# Fitting a Miniprotein's Sheet to the Helices of a Bacterial Ferredoxin

An aspartate juts from a helix of the target, a bacterial ferredoxin, placing a negative charge right beside a patch of isoleucine, valine and leucine. An 87-residue minibinder covers this surface with its beta strands. Every structure and binding effect described here is predicted by computation, not measured.

Target sequence: MSDHNMNECIDNCIKCAVVCVETVKHCLTKGGQHASPEHIGLLQTCADICTVSANAMLRGIEGHKVTCGACAEICRQCAEACERMGDDEAMRRCAEACRRCAESCAQMASM

Starting binder sequence: MSEEMKEKVREAVRELVPDASDEEVERVAELVEEYADNPEEYKDDVDRIGDDVYIFLFRTDKGYLFFIFRYEDGELTELEVLVFKRR

Folding the sequences together gives this model.
């Protein structure tokens, strides 16, 4: 049971990291509000923390609870930022991936 | 999927699972080729994350292979694989 939850969290983190990187590319192409330094920086930070969280879990270190906690919070902020961008399919995909990751990371951090 | 791309898959499999048999390595390469050539037919396993970008996450007890498929005009033009080792 806990291995299933951890594997699901690893899946979510790896997918979210790549989605955030692709979303940066989308946002830079779109320009304007999407390409604000704050939004781009948040997406890049989200990709970074998701990668760190996935690797901490894969390495089996106790510290993964700390990185999962940070990942959950950053992913929640990233999802909210994407949701504010209106009717944009790339924003919807990114927000969905970030929320899924935030939920599973929050569970891992509290276990 | 080109033979060059299949070789990338084989190399990634051996990086993650060094003791995999030739048959196991080829089986994974064939699975990845099937998914890369038909991503819309395997939506349970292959996720679309952009207009021309699909991903497939392959899990083993040694870690993960994460495949990124990029297309131009419906044709697969890039296969990227990331290796996440369980330690």
């Amino acid at each position: 049971m806990s291995d299933h939850n951890m594997n699901e969290c690893i899946d979510n983190c790896i997918k979210c990291a790549v989605v955030c990187v692709e979303t940066v590319k989308h946002c830079l192409t779109k320009g304007g509000q999407h390409a604000s330094p704050e939004h781009i920086g948040l997406l890049q930070t989200c990709a970074d923390i998701c990668t760190v969280s996935a690797n901490a879990m894969l390495r089996g270190i106790e510290g993964h609870k700390v990185t999962c906690g940070a990942c959950a919070e950053i992913c929640r902020q990233c999802a909210e930022a994407c949701e504010r961008m209106g009717d944009d399919e790339a924003m919807r995909r990114c927000a969905e991936a970030c929320r899924r990751c935030a939920e599973s990371c929050a569970q891992m951090a509290s276990m | 999927m080109s033979e060059e791309m299949k070789e990338k898959v084989r190399e990634a499999v051996r990086e993650l699972v060094p003791d995999a048999s030739d048959e196991e390595v080829e089986r994974v390469a064939e699975l990845v080729e099937e998914y890369a050539d038909n991503p819309e037919e395997y939506k349970d396993d292959v996720d679309r994350i952009g207009d021309d970008v699909y991903i497939f996450l392959f899990r083993t007890d040694k870690g993960y292979l994460f495949f990124i498929f990029r297309y131009e005009d419906g044709e697969l033009t890039e296969l990227e694989v990331l290796v996440f080792k369980r330690r």

The aspartate is target Asp11, which at the start meets the binder's Leu57, Arg59 and Tyr64. Farther along the helix, target Ile14, Lys15 and Val18 lie under the binder's Phe66, and target Glu22 pairs with the binder's Arg70. Below, residues belong to the binder unless marked as the target's. Each mutant is made from, and compared with, the best design so far, called the working design.

## Around the target's Asp11 and Asn7

With phenylalanine in place of Ile55 and arginine in place of Tyr64, the binder is predicted to hold the target far more tightly. On strand 3, Tyr64 hydrogen-bonds to target Asp11 and the backbone of target Asn7. Arg64 keeps a hydrogen bond to that asparagine and forms a salt bridge with the aspartate, while still lying against target Ile14. On strand 2, Phe55 rests on target Lys15, as the isoleucine does. The new charge pair is a plausible source of the gain, although the two edits cannot be separated. Both enter the working design.

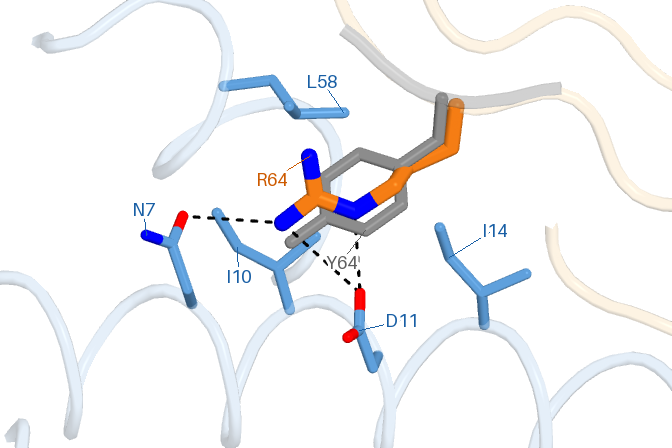
Arginine (new, orange) in place of Tyr64 (old, gray), with target Asn7, Ile10, Asp11, Ile14 and Leu58 in blue. These views use one predicted model apiece and draw its polar contacts as dashes; the text counts only contacts that most of the models share.

For valine in place of Leu57 and histidine in place of Arg86, the predicted change in binding is a decrease. Leu57, on strand 2, covers target Asp11 and Ile14, whereas the shorter valine only grazes the aspartate. Arg86, in the tail, hydrogen-bonds to target Asn7 and leans on target Leu58, but histidine finds no lasting partner. Lost reach at either position could explain the result, and neither edit is kept.

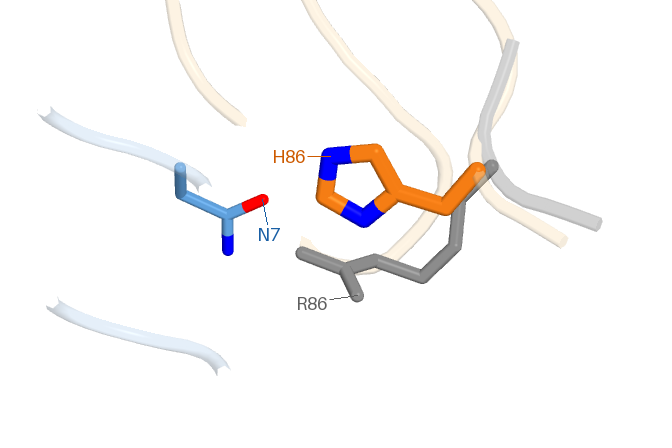
Histidine in place of Arg86 near target Asn7, with the old binder laid onto the new pose.

The mutant with methionine in place of Phe55 and tyrosine in place of Arg86 is expected to bind far less tightly than the working design. Met55 still meets target Lys15, and Tyr86 still meets target Leu58, but the tail's hydrogen bond to target Asn7 is gone. Leu57 and Arg64 also slip off target Ile14, so both polar and nonpolar losses may contribute. The working design stands.

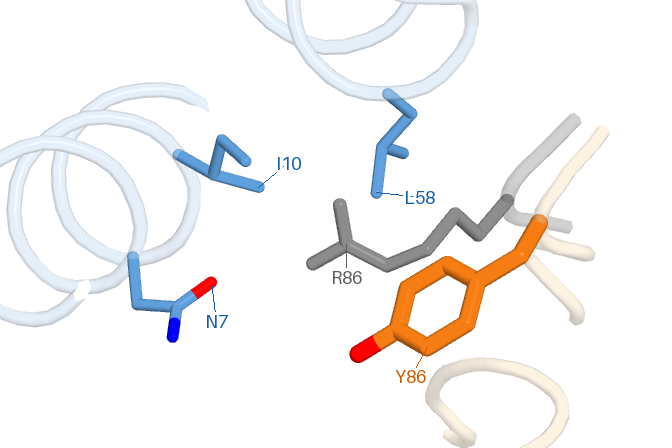
Tyrosine in place of Arg86, with target Asn7, Ile10 and Leu58.

## Around the target's Glu22 and Arg93

If the binder takes tyrosine in place of Arg70, it is predicted to bind less strongly. On strand 3, the arginine forms a salt bridge with target Glu22 but sits near the positive target Lys25. Tyrosine removes that like-charge pairing and offers the glutamate a hydrogen bond, while Leu57 loses its contact with target Ile14. In this setting the trade seems to cost more than it returns, and Arg70 stays.

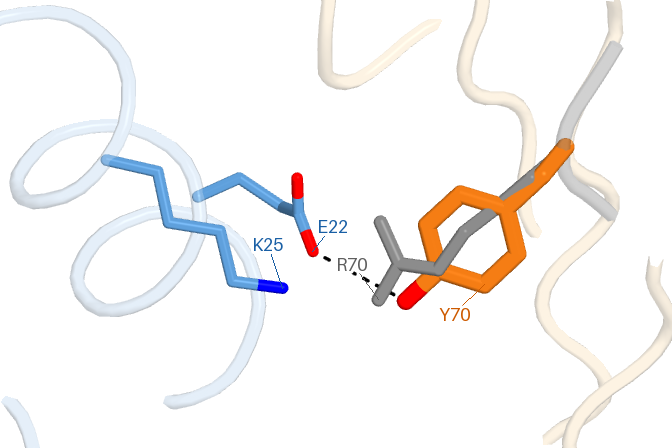
Tyrosine in place of Arg70, with target Glu22 and Lys25.

With alanine in place of Arg27 and glutamine in place of Arg48, the computed affinity comes out ahead of the working design's. Position 27, on helix 2, has no lasting target contact in either form. Arg48, on strand 1, holds its positive charge close to target Arg93, whereas neutral glutamine settles against that residue. Leu57 also regains a contact with target Lys15. Relief of repulsion is the likeliest explanation, though neither edit is tested alone. Both are carried forward.

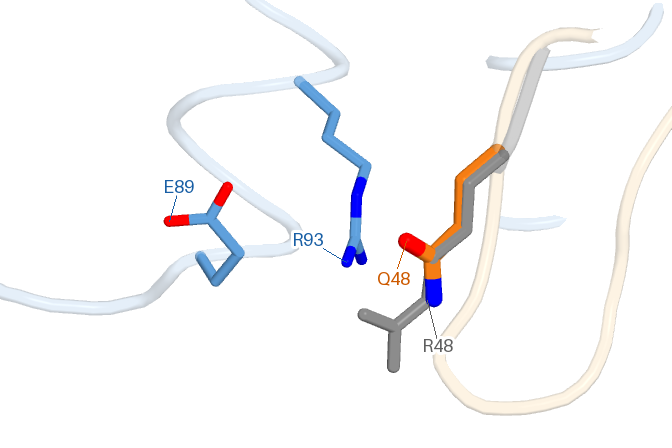
Glutamine in place of Arg48, with target Glu89 and Arg93.

As for leucine in place of Gly50, this mutant is modelled to bind far more tightly. The glycine, on strand 1, has no side chain and only brushes target Arg93. Leucine reaches target Glu22 and His26, and in the tail Arg87 gains contact with target Arg59. The leucine probably helps by covering open surface, since even polar side chains have carbon atoms to pack against. Leu50 joins the working design.

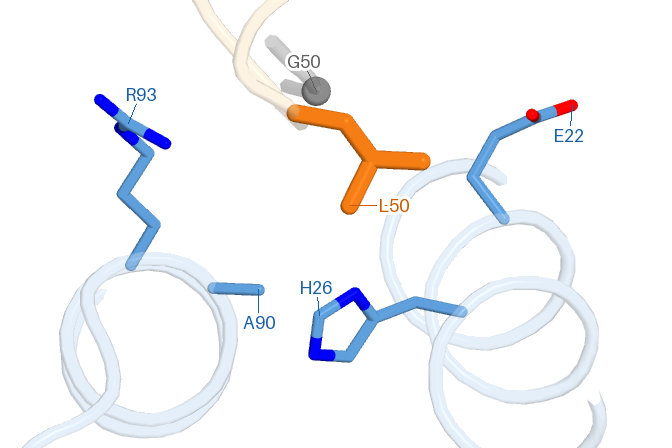
Leucine in place of Gly50, with target Glu22, His26, Ala90 and Arg93.

## The target's ridge from Ile14 to Val19

The computed effect of tyrosine in place of Leu57 and lysine in place of Phe66 is a large decrease in binding. In the working design, both residues cover target Ile14 and Lys15, and Phe66, on strand 3, also covers target Val18. The mutant cannot be placed reliably on the target, so its contacts are unknown. A bulky polar ring and a positive charge plausibly suit this patch poorly, especially beside a target lysine. Both edits are dropped.

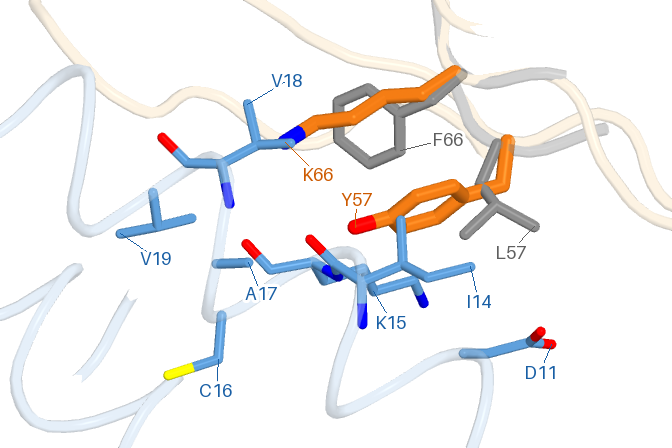
Tyrosine in place of Leu57 and lysine in place of Phe66, laid onto the earlier design's pose beside target Asp11, Ile14, Lys15 and Val18.

A mutant carrying tryptophan in place of Ile49 and phenylalanine in place of Arg86 should, by prediction, bind far less tightly. On strand 1, Trp49 keeps the isoleucine's contacts with target Val19 and Glu22, and adds packing and a backbone hydrogen bond to target Arg93. However, the side chain of Gln48 lets go of that arginine, and Leu50 leaves target His26. Phe86 touches target Leu58 but cannot hydrogen-bond to target Asn7. The added contacts apparently fail to repay these losses, and the mutant is set aside.

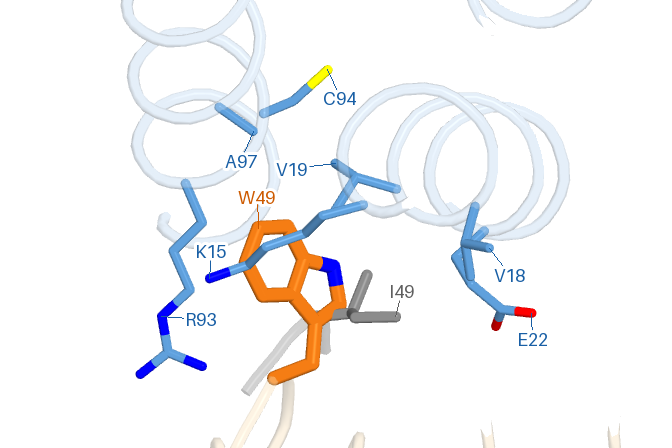
Tryptophan in place of Ile49, with target residues including Val19, Glu22 and Arg93.

Given tyrosine in place of Phe55 and tryptophan in place of Phe66, the binder is expected to bind much less strongly. Tyr55 stays on target Lys15 and adds target Val18. Trp66 keeps target Ile14 and Val18 but loses the lysine, and Leu57 comes away from target Ile14 and Lys15. The larger rings may crowd the leucine off the helix. Both phenylalanines remain.

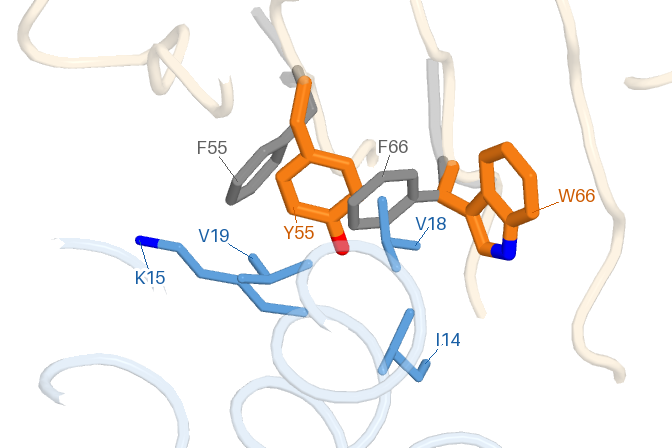
Tryptophan in place of Phe66 and tyrosine in place of Phe55, with target Ile14, Lys15, Val18 and Val19.

## Across the binder's sheet

With arginine in place of Lys85, predicted affinity comes out about even with the working design's. Both side chains are long and positive, and from strand 4 each merely skims target Leu58. The edit is not adopted.

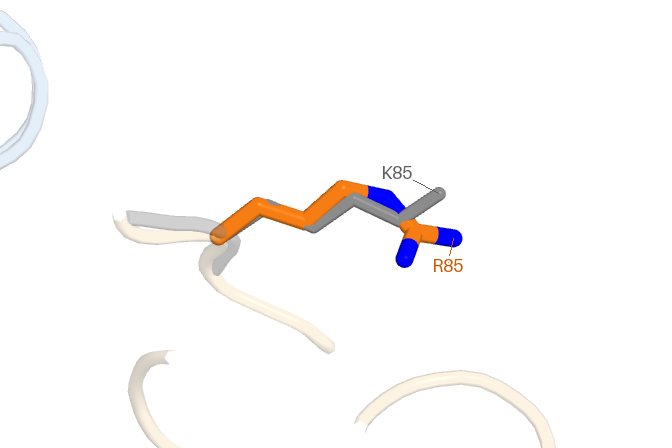
Arginine in place of Lys85, with no target residue near enough to draw.

Returning to tyrosine in place of Arg70, the mutant is now predicted to bind much like the working design. Again a hydrogen bond replaces the salt bridge to target Glu22, but this time the tyrosine also lies against the glutamate, and Leu57 keeps its contacts. These differences may explain why the earlier penalty disappears: an edit's effect can depend on the rest of the design. Arg70 is retained.

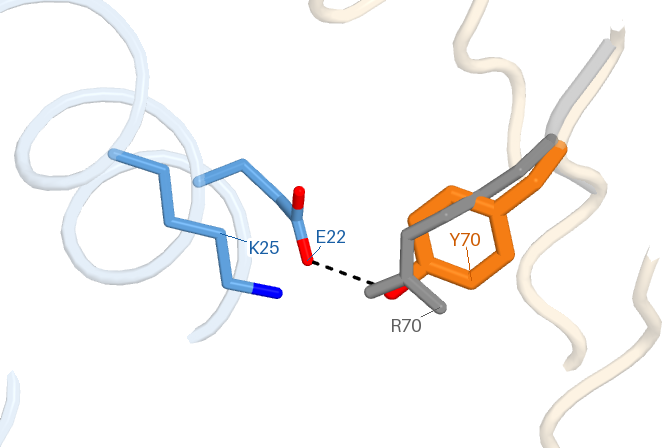
Tyrosine in place of Arg70 in the Leu50-bearing design, with target Glu22 and Lys25.

For glycine in place of Val53 and tyrosine in place of Phe55, modelled binding shows a decrease. Val53, on strand 2, rests against target Glu22, and glycine gives up that contact. Tyr55 still meets target Lys15, but Ile68 leaves target Val18, and Arg87 loses its backbone hydrogen bond to target Leu58. Glycine may also loosen the strand, though the tyrosine could share the blame. Neither is kept.

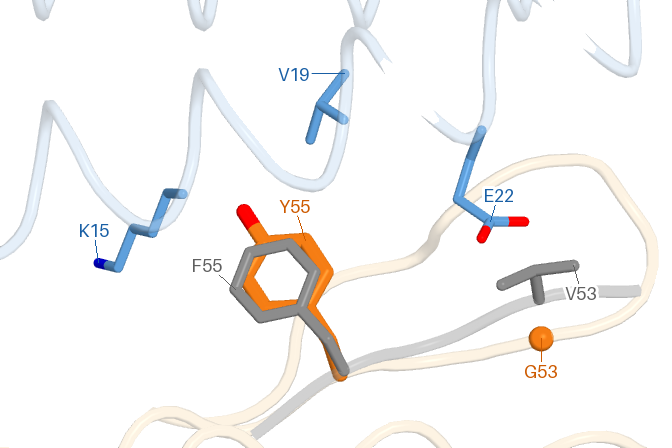
Tyrosine in place of Phe55 and glycine in place of Val53, with target Lys15, Val19 and Glu22.

The mutant with tyrosine in place of Phe56 is expected to bind about as well as the working design. Side chains alternate between the faces of a strand, so with positions 55 and 57 facing the target, position 56 presumably points away. Neither ring makes a lasting target contact, and Phe56 stays.

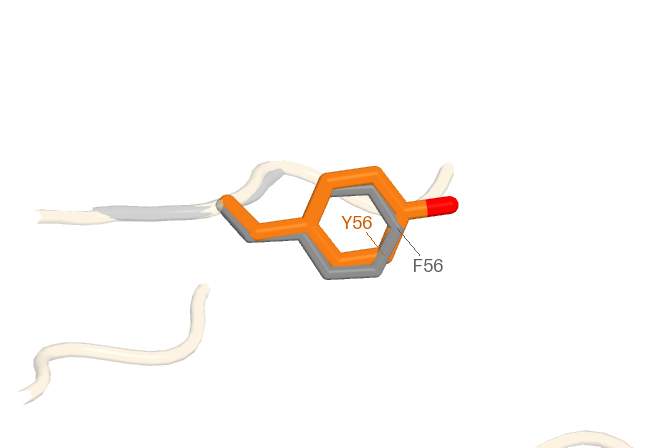
Tyrosine in place of Phe56, with no target residue close enough to show.

If the binder receives tyrosine in place of Arg59 and leucine in place of Arg64, it is predicted to bind far less strongly. These arginines, on strands 2 and 3, each form a salt bridge with target Asp11 and touch target Asn7. No dependable model of the mutant complex emerges, but neither replacement can balance the aspartate's charge. This suggests that the arginines matter, without showing which matters more. Both are retained.

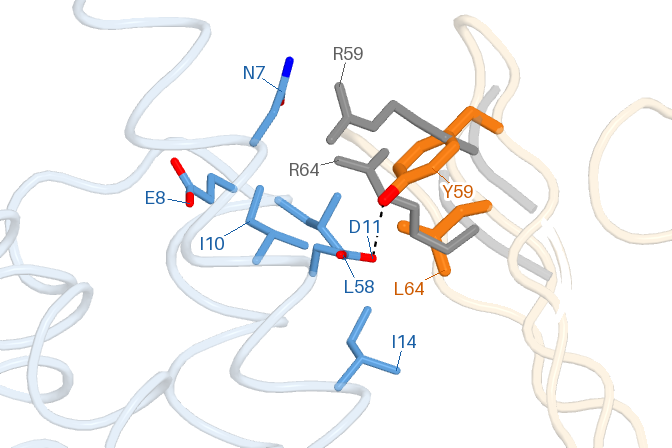
Leucine in place of Arg64 and tyrosine in place of Arg59, with target residues including Asn7, Asp11 and Ile14.

The computed affinity with valine in place of Thr77 comes out roughly level with the working design's. The two residues are similar in shape, and neither engages the target from this part of strand 4. The working design is unchanged.

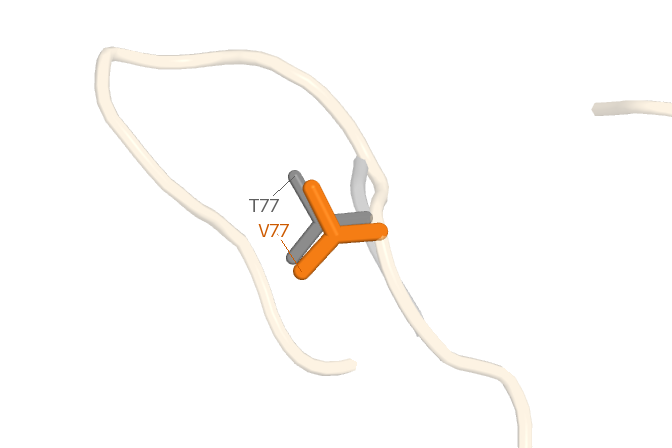
Valine in place of Thr77, with no target residue within drawing range.

With lysine in place of Gly63, the binder is predicted to hold the target far more loosely. The glycine, on strand 3, lightly touches target Leu58, while lysine finds no stable partner. Its neighbor Arg64 loses target Ile14, and Leu57 loses target Ile14 and Lys15, although other contacts appear, including a salt bridge from Asp47 to target Lys15. The backbone may need glycine's flexibility here, but the contacts alone do not explain so large a drop. Gly63 stays.

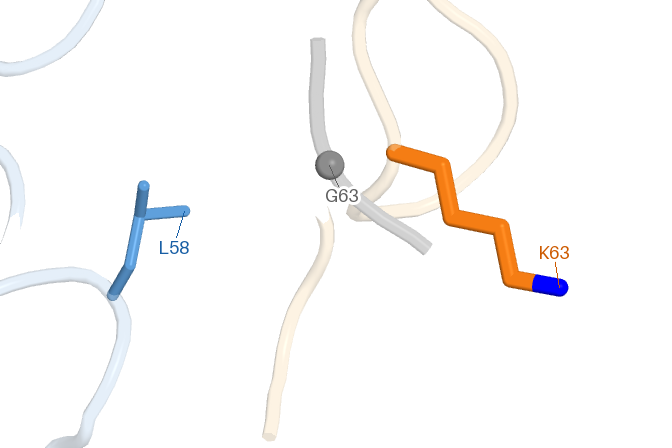
Lysine in place of Gly63, with target Leu58.

## The whole interface

The best design overall carries Ala27, Gln48, Leu50, Phe55 and Arg64. It is predicted to bind far better than the starting binder, and its interface is modelled with confidence.

Final binder sequence: MSEEMKEKVREAVRELVPDASDEEVEAVAELVEEYADNPEEYKDDVDQILDDVYFFLFRTDKGRLFFIFRYEDGELTELEVLVFKRR

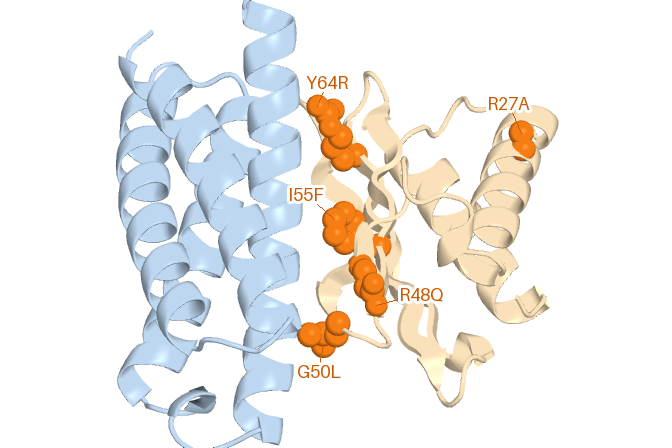
The final complex, with the target in pale blue, the binder in pale orange and the side chains that differ from the start as orange spheres.

The predictions favor a nonpolar center flanked by well-matched polar groups. Near target Asp11 and Asn7, they favor long, positive hydrogen-bond donors: Arg59, Arg64 and probably Arg86, which is only ever replaced alongside another edit. Over target Ile14, Lys15 and Val18, they favor Phe55, Leu57 and Phe66, supported by Ile68 and Phe84. Around target Glu22 and His26, they favor aliphatic cover from Ile49, Val53 and, most clearly, Leu50, with either arginine or tyrosine at position 70 in the final setting. Beside target Arg93, they lean toward neutral glutamine at position 48 over another positive charge.

They disfavor lysine in place of Gly63. On the evidence of paired edits, they also disfavor removing the arginines around target Asp11, trimming Val53 or Leu57, and putting larger rings or a charge into the nonpolar center.